# Substitutions in a nanobody against ribosomal protein bS20

The target was bS20, a protein of the bacterial small ribosomal subunit. All structures and binding outcomes here were computed, and none was measured experimentally.

Target sequence: MPIIKSAIKRVRVEARRQKRNTITKNRYKELVKEFTALIGNGKTDEAAKLFPIVQKSLDMAVKKNLLHKNNVARKKSSLAKMLGNKPAANTETKPAAKKAPAKKEA

Starting nanobody: QVQLVESGGGSVQAGGSLRLSCAASGKLTMRYRVGWFRQAPGKEREGVAALNQLAGMTYYADSVKGRFTVSLDNAKNTVYLQMNSLKPEDTALYYCAAGKGYTDRWDDPDKWAYWGQGTQVTVSA

Computed backbone of the complex, before any changes:
């Protein structure tokens, strides 16, 4: 049992940092899960509205070194195919994300 | 199962403030949406405010924007509605609600699976 105050504080800081990393990881995992559930339930329009948020959560995971950028790129392509049934990825060079959901709010 | 219990309702003069609380018995993980609806006598239940944790978005009825704030304290497992600049037309029975998953139809009562019993808010002129 750490007895000195500085050792106790460092344990608490380290645990808090690990908890924040876990929250970041759980967020992108839960978003991907919800996205695929929406698709599987035939709610493709709602899935399309969630997709930019899913992509941002995956990018955040790369920024935090929880995922590799190449794995995220492959994952984004796979998820995009679920929306369109076609490789719309051919237009990935454009900011296609500005289409329909760029304006709509819930 | 999630059970919701509202508190903090009461009577207040126009221009006043109230904070409603909603304690949840089951854990409101990040998959839950939380929100508030209200129903005045003789009217349909209407959406007031909602928070989608997973999407990171909040929603408000136009009639309350800028005056009301919805929030969730994960540590206390409690949903709040801060109501400022209250008006007589805000008088209603206020319900806490929760539902799982994502929807952009936040103000549709059919999208919410769990409901509290309601707490009365009365705003006198």
């Amino acid at each position: 049992m750490p007895i000195i105050k500085s050792a106790i504080k460092r344990v608490r800081v380290e645990a808090r940092r690990q908890k924040r990393n876990t929250i970041t990881k759980n967020r992108y995992k839960e978003l991907v899960k919800e996205f695929t559930a929406l698709i599987g339930n035939g709610k493709t329009d709602e899935a399309a509205k969630l997709f930019p948020i899913v992509q941002k959560s995956l990018d955040m995971a790369v920024k935090k070194n929880l995922l590799h950028k190449n794995n995220v790129a492959r994952k984004k392509s796979s998820l995009a195919k679920m929306l369109g049934n076609k490789p719309a990825a051919n237009t990935e060079t454009k900011p296609a994300a500005k289409k329909a959901p760029a304006k709509k709010e819930a | 199962q999630v059970q919701l219990v509202e508190s903090g309702g009461g009577s207040v003069q126009a221009g006043g403030s109230l904070r409603l609380s909603c304690a949840a018995s089951g854990k409101l993980t990040m998959r839950y949406r939380v929100g508030w609806f209200r129903q005045a006598p003789g009217k349909e239940r209407e959406g007031v405010a909602a928070l989608n944790q997973l999407a990171g978005m909040t929603y408000y009825a136009d009639s309350v924007k800028g005056r009301f704030t919805v929030s969730l304290d994960n540590a206390k497992n409690t949903v709040y509605l801060q109501m400022n600049s209250l008006k007589p037309e805000d008088t209603a029975l206020y319900y806490c609600a929760a539902g799982k998953g994502y929807t952009d139809r936040w103000d549709d009562p059919d999208k919410w699976a769990y409901w509290g019993q309601g707490t009365q808010v009365t705003v006198s002129a």

Numbering runs sequentially along each chain, without an antibody numbering scheme.

The nanobody sat against a helical surface. In CDR1, Met30 packed against target Asn26, Arg27 and Glu30, while Arg31 formed salt bridges with Glu30 and Glu34. In CDR2, Gln53 and Leu54 made backbone hydrogen bonds to target Arg27, and Leu54 lay against Glu30, Leu31 and Glu34. In CDR3, Tyr102 touched target Glu34, Leu38, Glu46, Lys49 and Leu50, Thr103 hydrogen-bonded to Glu46, and Asp104 paired with Lys49.

Each variant was built from the parent sequence, meaning the best design up to that point, and compared with it.

## Y59T, Y102H and T103N

Versus the parent sequence, this variant was probably a far weaker binder. It could not be placed confidently on the target. Binder Tyr59 had made no steady contact, so shrinking the broadly packed Tyr102 or disturbing Thr103's hydrogen bond seemed likelier causes.

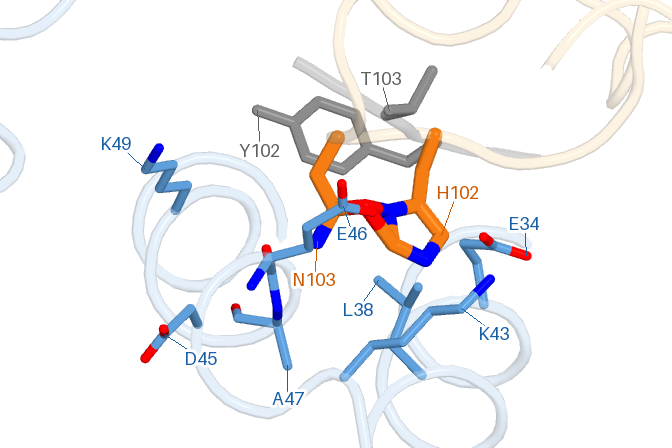
Y102H and T103N overlaid on the parent pose near target Glu34, Leu38 and Glu46, with old side chains gray, new ones orange and target residues blue. Throughout, dashed lines are the polar contacts of just the one model drawn; a bond that most other predictions lack is treated as absent in the text.

## G56R, D104T and R105Y

This variant was expected to bind more avidly than the parent. Binder Arg56 packed against target Arg27 despite their like charges, and Tyr105 gained contact with Glu46. Thr104 gave up the salt bridge to Lys49 but hydrogen-bonded to Glu46, plausibly relieving repulsion between acids. Gln53 lost its backbone bond. No substitution could be credited alone, and all three entered the parent sequence.

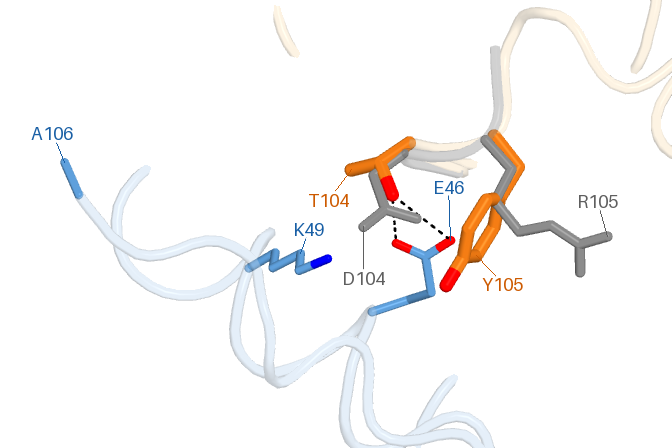
D104T and R105Y with target Glu46 and Lys49.

## M30E, R56I and T104R

Predicted binding after these substitutions was far worse, with no reliable pose. Binder Glu30 would bring an acid toward the target's own Glu30, while the other changes replaced side chains touching target Arg27 and Glu46. Any could have contributed.

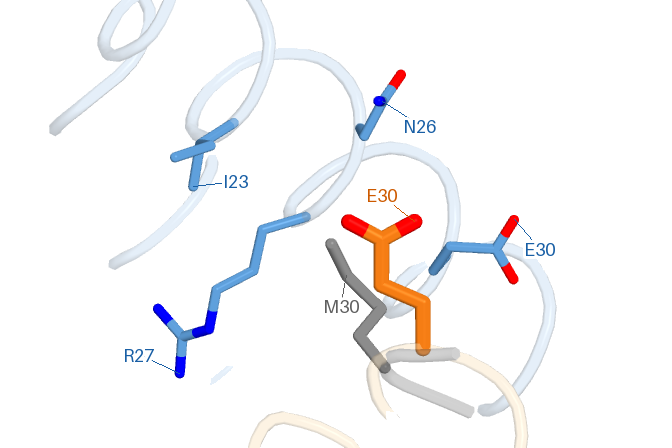
M30E overlaid on the parent pose near target Asn26, Arg27 and Glu30.

## R56E, Y105K and K111E

In the model, these substitutions appeared to leave binding about unchanged. Binder Glu56 formed a salt bridge with target Arg27, but Lys105 only grazed Glu46, and Glu111 scarcely reached Lys43. Gains and losses may have cancelled. The parent was kept.

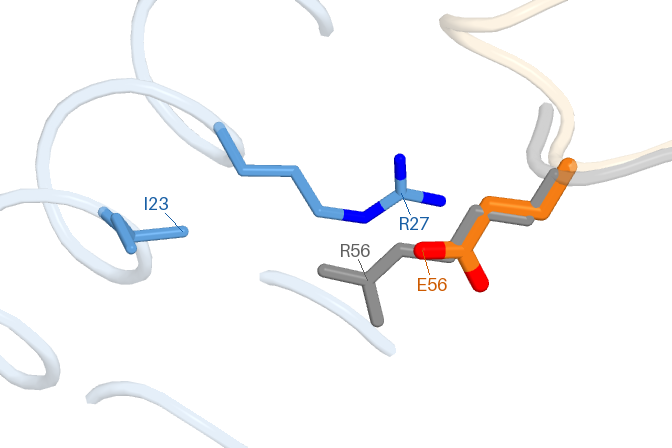
R56E with target Ile23 and Arg27.

## M30H, A55Y and T104Y

This variant was probably a far weaker binder than the parent. Its pose was uncertain. Rings replaced the flexible Met30, the small Ala55 near target Arg27 and Ile53, and the hydrogen-bonding Thr104, so crowding was one possible explanation.

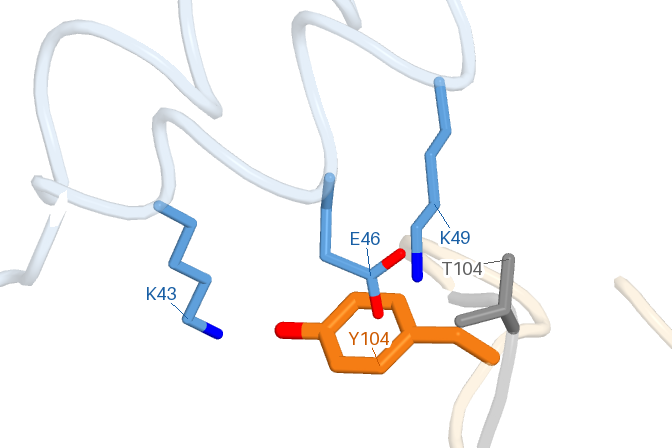
T104Y overlaid on the parent pose near target Lys43, Glu46 and Lys49.

## L54I, Y102D and Y105H

The nanobody with these substitutions was expected to bind far less avidly. No dependable pose emerged. All three replaced packing side chains, and Asp102 would put a short acid where tyrosine had lain between target Glu34 and Glu46, probably an unfavorable exchange.

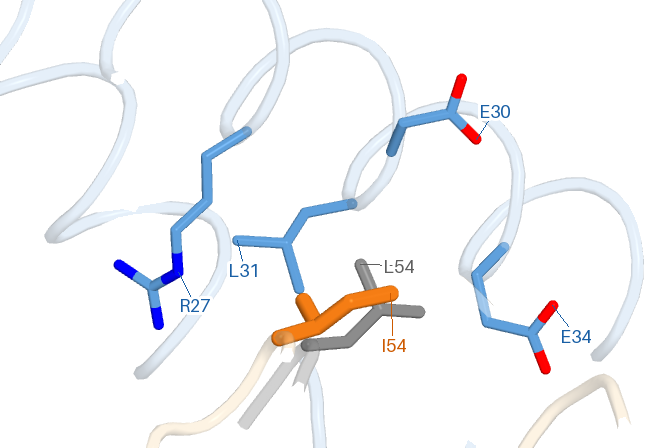
L54I overlaid on the parent pose near target Arg27, Glu30, Leu31 and Glu34.

## L54Y

Computed binding after L54Y alone was far worse, and the binder had no convincing placement. Leucine had fitted against target Glu30, Leu31 and Glu34, with a backbone bond to Arg27. That space was presumably unsuited to a larger, rigid ring.

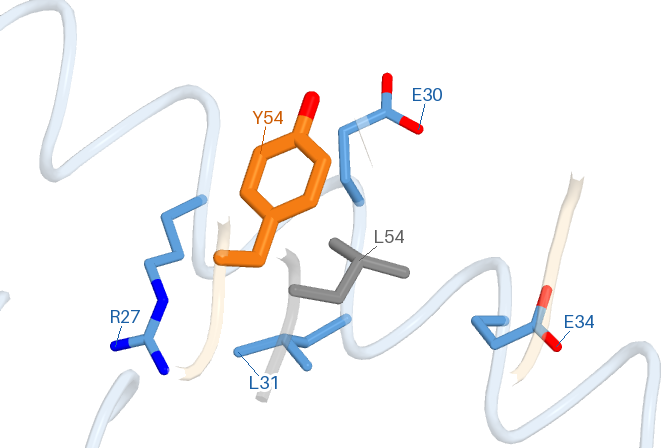
L54Y overlaid on the parent pose near target Arg27, Glu30, Leu31 and Glu34.

## G101A, T104D and Y105I

Modeled together, these substitutions appeared to impair binding severely. The binder shifted, and Ala101 lost glycine's faint contact with target Glu34. Asp104 left Glu46 and only brushed Ala37, while Ile105 settled against Leu38, Asn41 and Lys43. The new packing evidently did not replace the hydrogen bonds to Glu46.

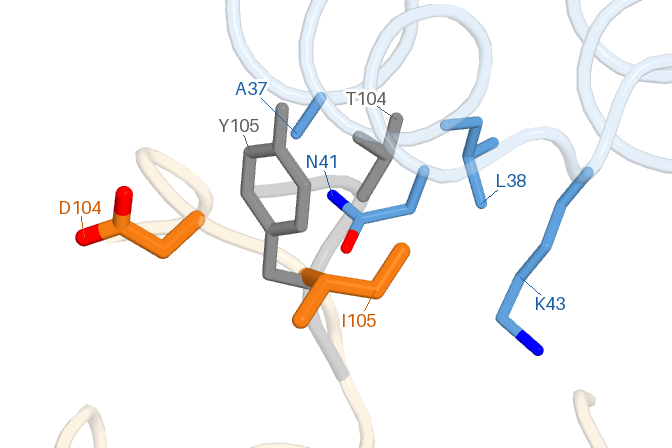
Y105I and T104D near target Ala37, Leu38, Asn41 and Lys43, with the parent overlaid on the new pose.

## Y105F

The Y105F variant was probably as good a binder as the parent. Phenylalanine packed against target Glu46 as tyrosine had, suggesting that the hydroxyl added little. The parent kept Tyr105.

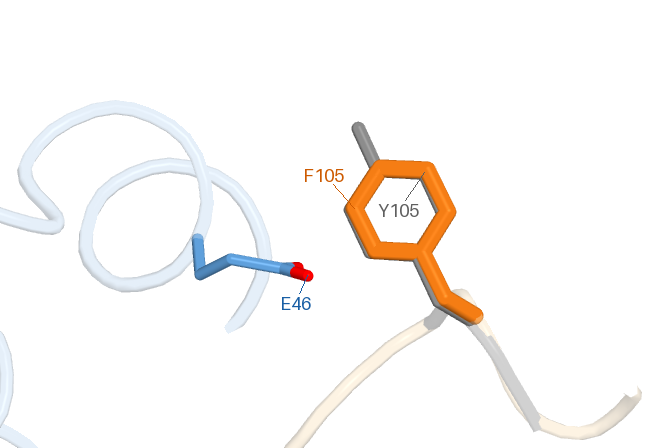
Y105F with target Glu46.

## R31K, Q53K and R56E

This variant was expected to bind far less avidly. The model found no trustworthy pose. Binder Arg31 had packed against target Glu30, and Gln53 had just touched Arg27. Since Glu56 had been tolerated in another combination, a lysine near Arg27 was a reasonable but unproven suspect.

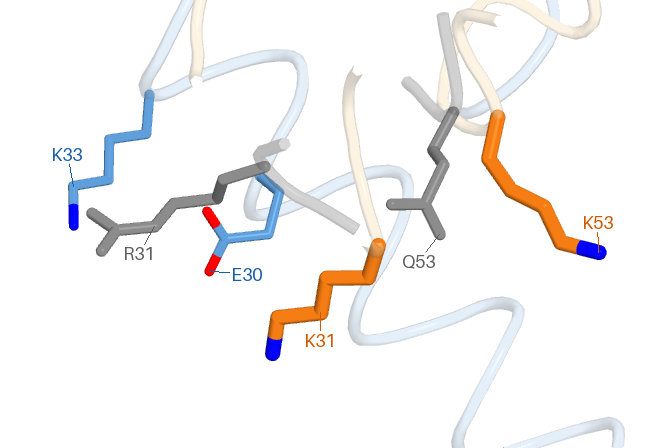
R31K and Q53K overlaid on the parent pose near target Glu30 and Lys33.

## M57L, T104D and Y105R

Predicted binding was on par with the parent's. In a shifted pose, binder Leu57 packed against target Ile53, which methionine had hardly reached. Asp104 traded hydrogen bonds with Glu46 for the salt bridge to Lys49, and Arg105 only skimmed Glu46. Better hydrophobic contact may have offset the CDR3 changes. The parent stayed.

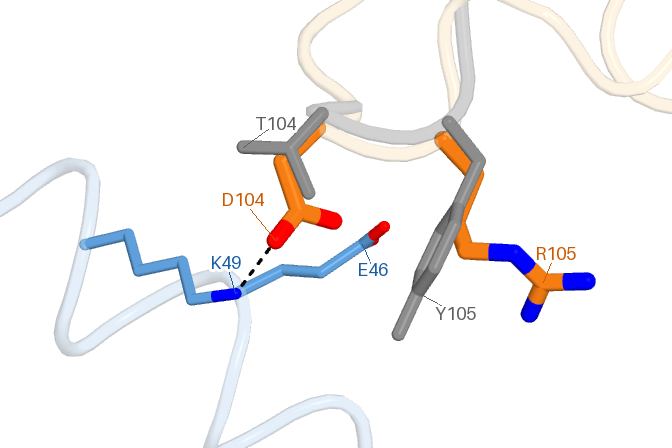
T104D and Y105R with target Glu46 and Lys49.

## T103V

The modeled T103V substitution appeared to impair binding greatly. Valine resembles threonine in shape but lacks its hydroxyl, and the hydrogen bond to target Glu46 disappeared. The pose moved, and binder Thr104's backbone bond and Tyr105's packing on Glu46 went too. The hydroxyl therefore seemed to anchor this stretch of CDR3.

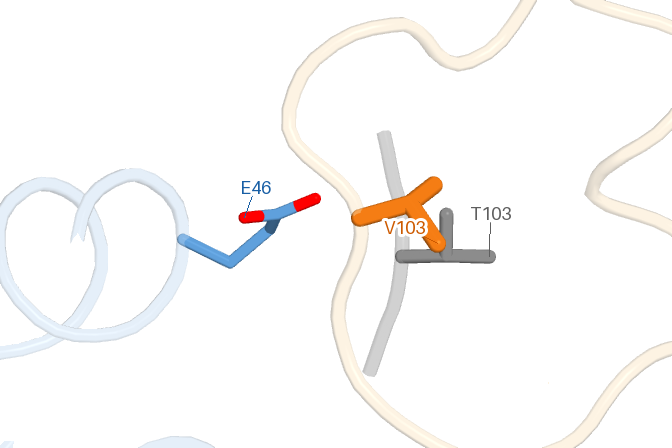
T103V with target Glu46.

## N52D

Versus the parent, N52D was probably the stronger binder. Neither residue touched the target steadily, and binder Leu54 lost its packing against target Glu34, so the contacts did not explain the gain. Asp52 joined the parent sequence.

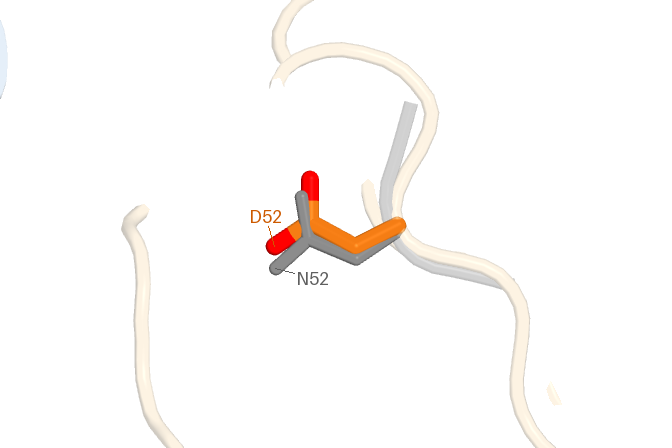
N52D, with no target residue close enough to draw.

## M57L, T104D and K111E

This variant was expected to bind far less avidly than the new parent. It had no well-defined pose. Binder Thr104 had bonded to target Glu46 and packed against Lys49, whereas the other positions had made little contact. Each substitution had been tolerated in another combination, suggesting that context mattered.

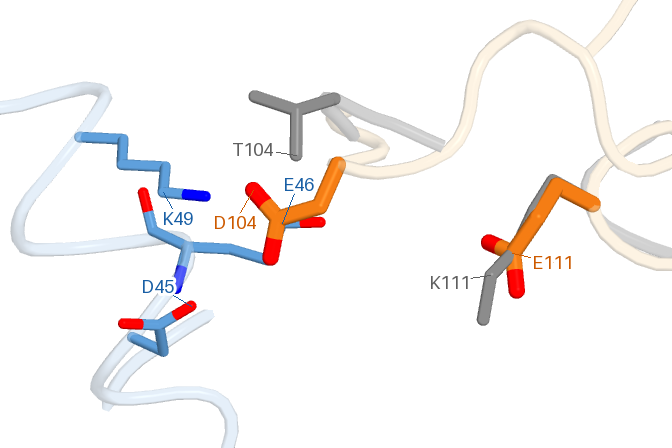
T104D and K111E overlaid on the parent pose near target Asp45, Glu46 and Lys49.

## R56E, T104D and Y105K

Computed binding was worse than the parent's. The pose shifted, and binder Glu56 and Asp104 formed salt bridges with target Arg27 and Lys49. However, Asp104 sat near Glu46 without threonine's hydrogen bonds, and Lys105 made no lasting contact. Adding charge pairs was apparently not enough.

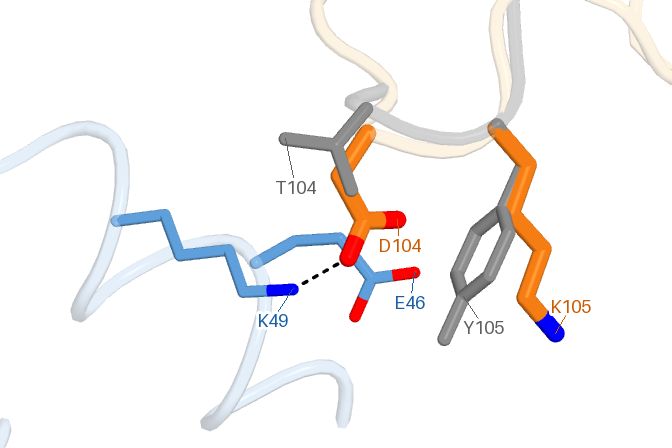
T104D and Y105K with target Glu46 and Lys49.

## R31K, Y32W and D52N

These substitutions appeared to impair binding in the model. Binder Lys31 lightly touched target Glu30, whereas arginine had lain near the like-charged Lys33. Trp32 and Asn52 made no steady contact, and Leu54 regained Glu34. Undoing N52D could account for the loss, though it was not isolated here.

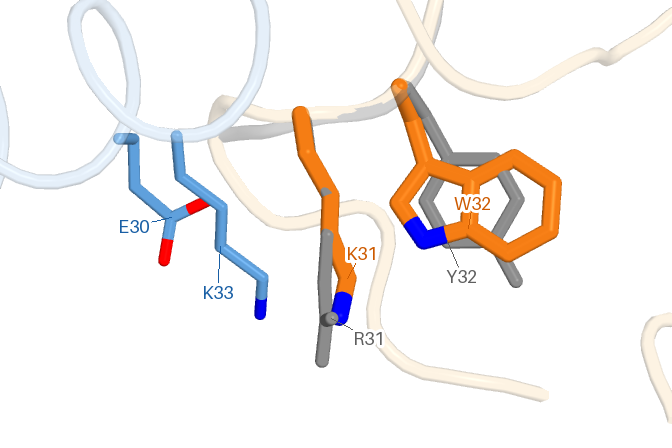
R31K and Y32W with target Glu30 and Lys33.

## R56L, G101S and T104P

This variant was probably a weaker binder than the parent. Binder Leu56 still packed against target Arg27, and Ser101 remained marginal at Glu34. Pro104 touched Glu46 and Lys49 but, lacking a hydroxyl and a backbone NH, could not donate hydrogen bonds. As the pose moved, Ala55 gained target Ile53 and Met30 lost Glu30.

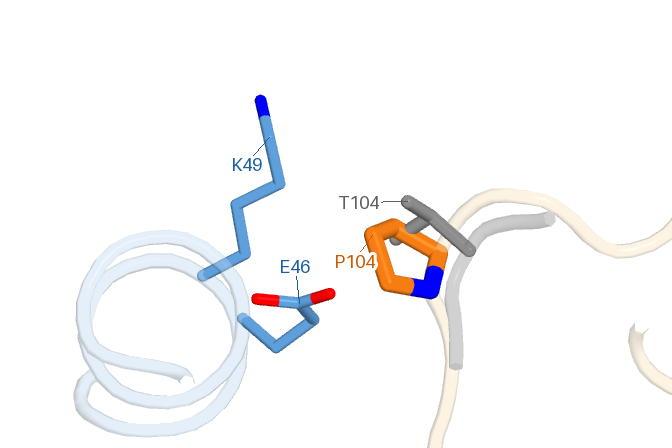
T104P with target Glu46 and Lys49.

## R56I

The nanobody with R56I alone was expected to bind far less avidly. Isoleucine removed a like-charge pairing and still packed against target Arg27, but the pose shifted and binder Met30 lost target Asn26. A long, flexible polar side chain may suit this position better than a branched hydrophobic one.

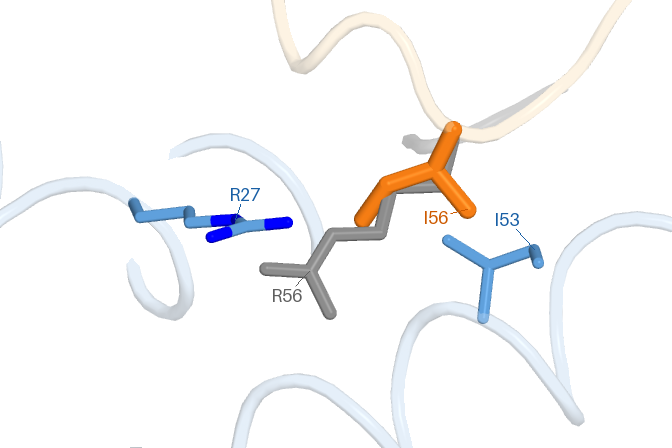
R56I near target Arg27 and Ile53, with the parent overlaid on the new pose.

## R31K, M57L and G99A

Predicted binding after these substitutions was better than the parent's. Binder Lys31 packed against target Glu30 without arginine's close approach to Lys33, Leu57 packed against Ile53, and Ala99 made no steady contact. In the shifted pose, Leu54 gained packing on Arg27, while Met30 lost Glu30 and Tyr102 lost Lys49. The contributions could not be separated, and all three substitutions were kept.

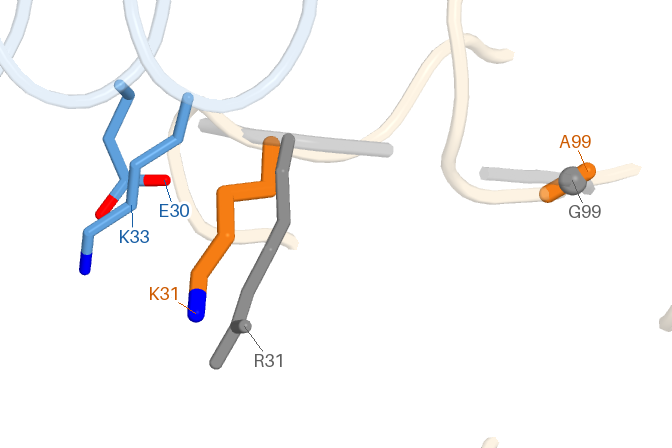
R31K and G99A with target Glu30 and Lys33.

## The resulting design

The best design carried R31K, N52D, G56R, M57L, G99A, D104T and R105Y. It had a confidently modeled interface and was predicted to bind far better than the starting nanobody.

Final nanobody: QVQLVESGGGSVQAGGSLRLSCAASGKLTMKYRVGWFRQAPGKEREGVAALDQLARLTYYADSVKGRFTVSLDNAKNTVYLQMNSLKPEDTALYYCAAAKGYTTYWDDPDKWAYWGQGTQVTVSA

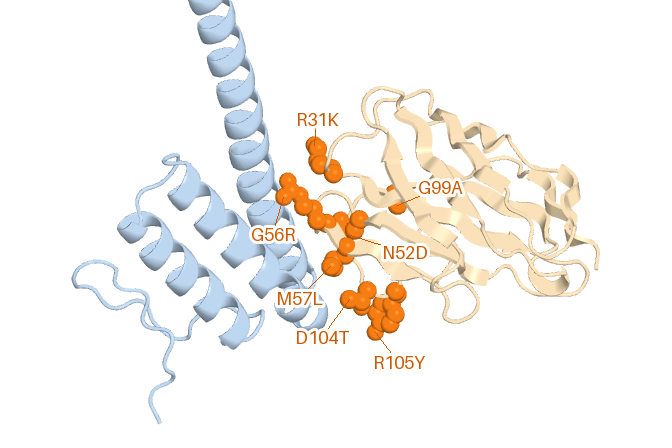
The final complex, with the target pale blue, the binder pale orange and side chains that differ from the start as orange spheres.

## What this target wants from a binder

The predictions favored hydrogen bonding to target Glu46, most clearly from binder Thr103 and probably from Thr104. Beside them, Tyr102 covered target Glu34, Leu38 and Leu50, though it was never varied alone. Position 105 accepted either aromatic ring tried.

Around target Arg27, the predictions favored Leu54 and a long polar residue at 56, with Met30 packing nearby. Lys31 against target Glu30 and Leu57 against Ile53 belonged to a favorable combination, and Asp52 helped without steady contact.

The clearest changes to avoid were tyrosine at 54, isoleucine at 56 and valine at 103. Variants that restored aspartate at 104 never improved on their parent. Overall, the models favored well-fitted side chains and preserved hydrogen bonds over additional salt bridges.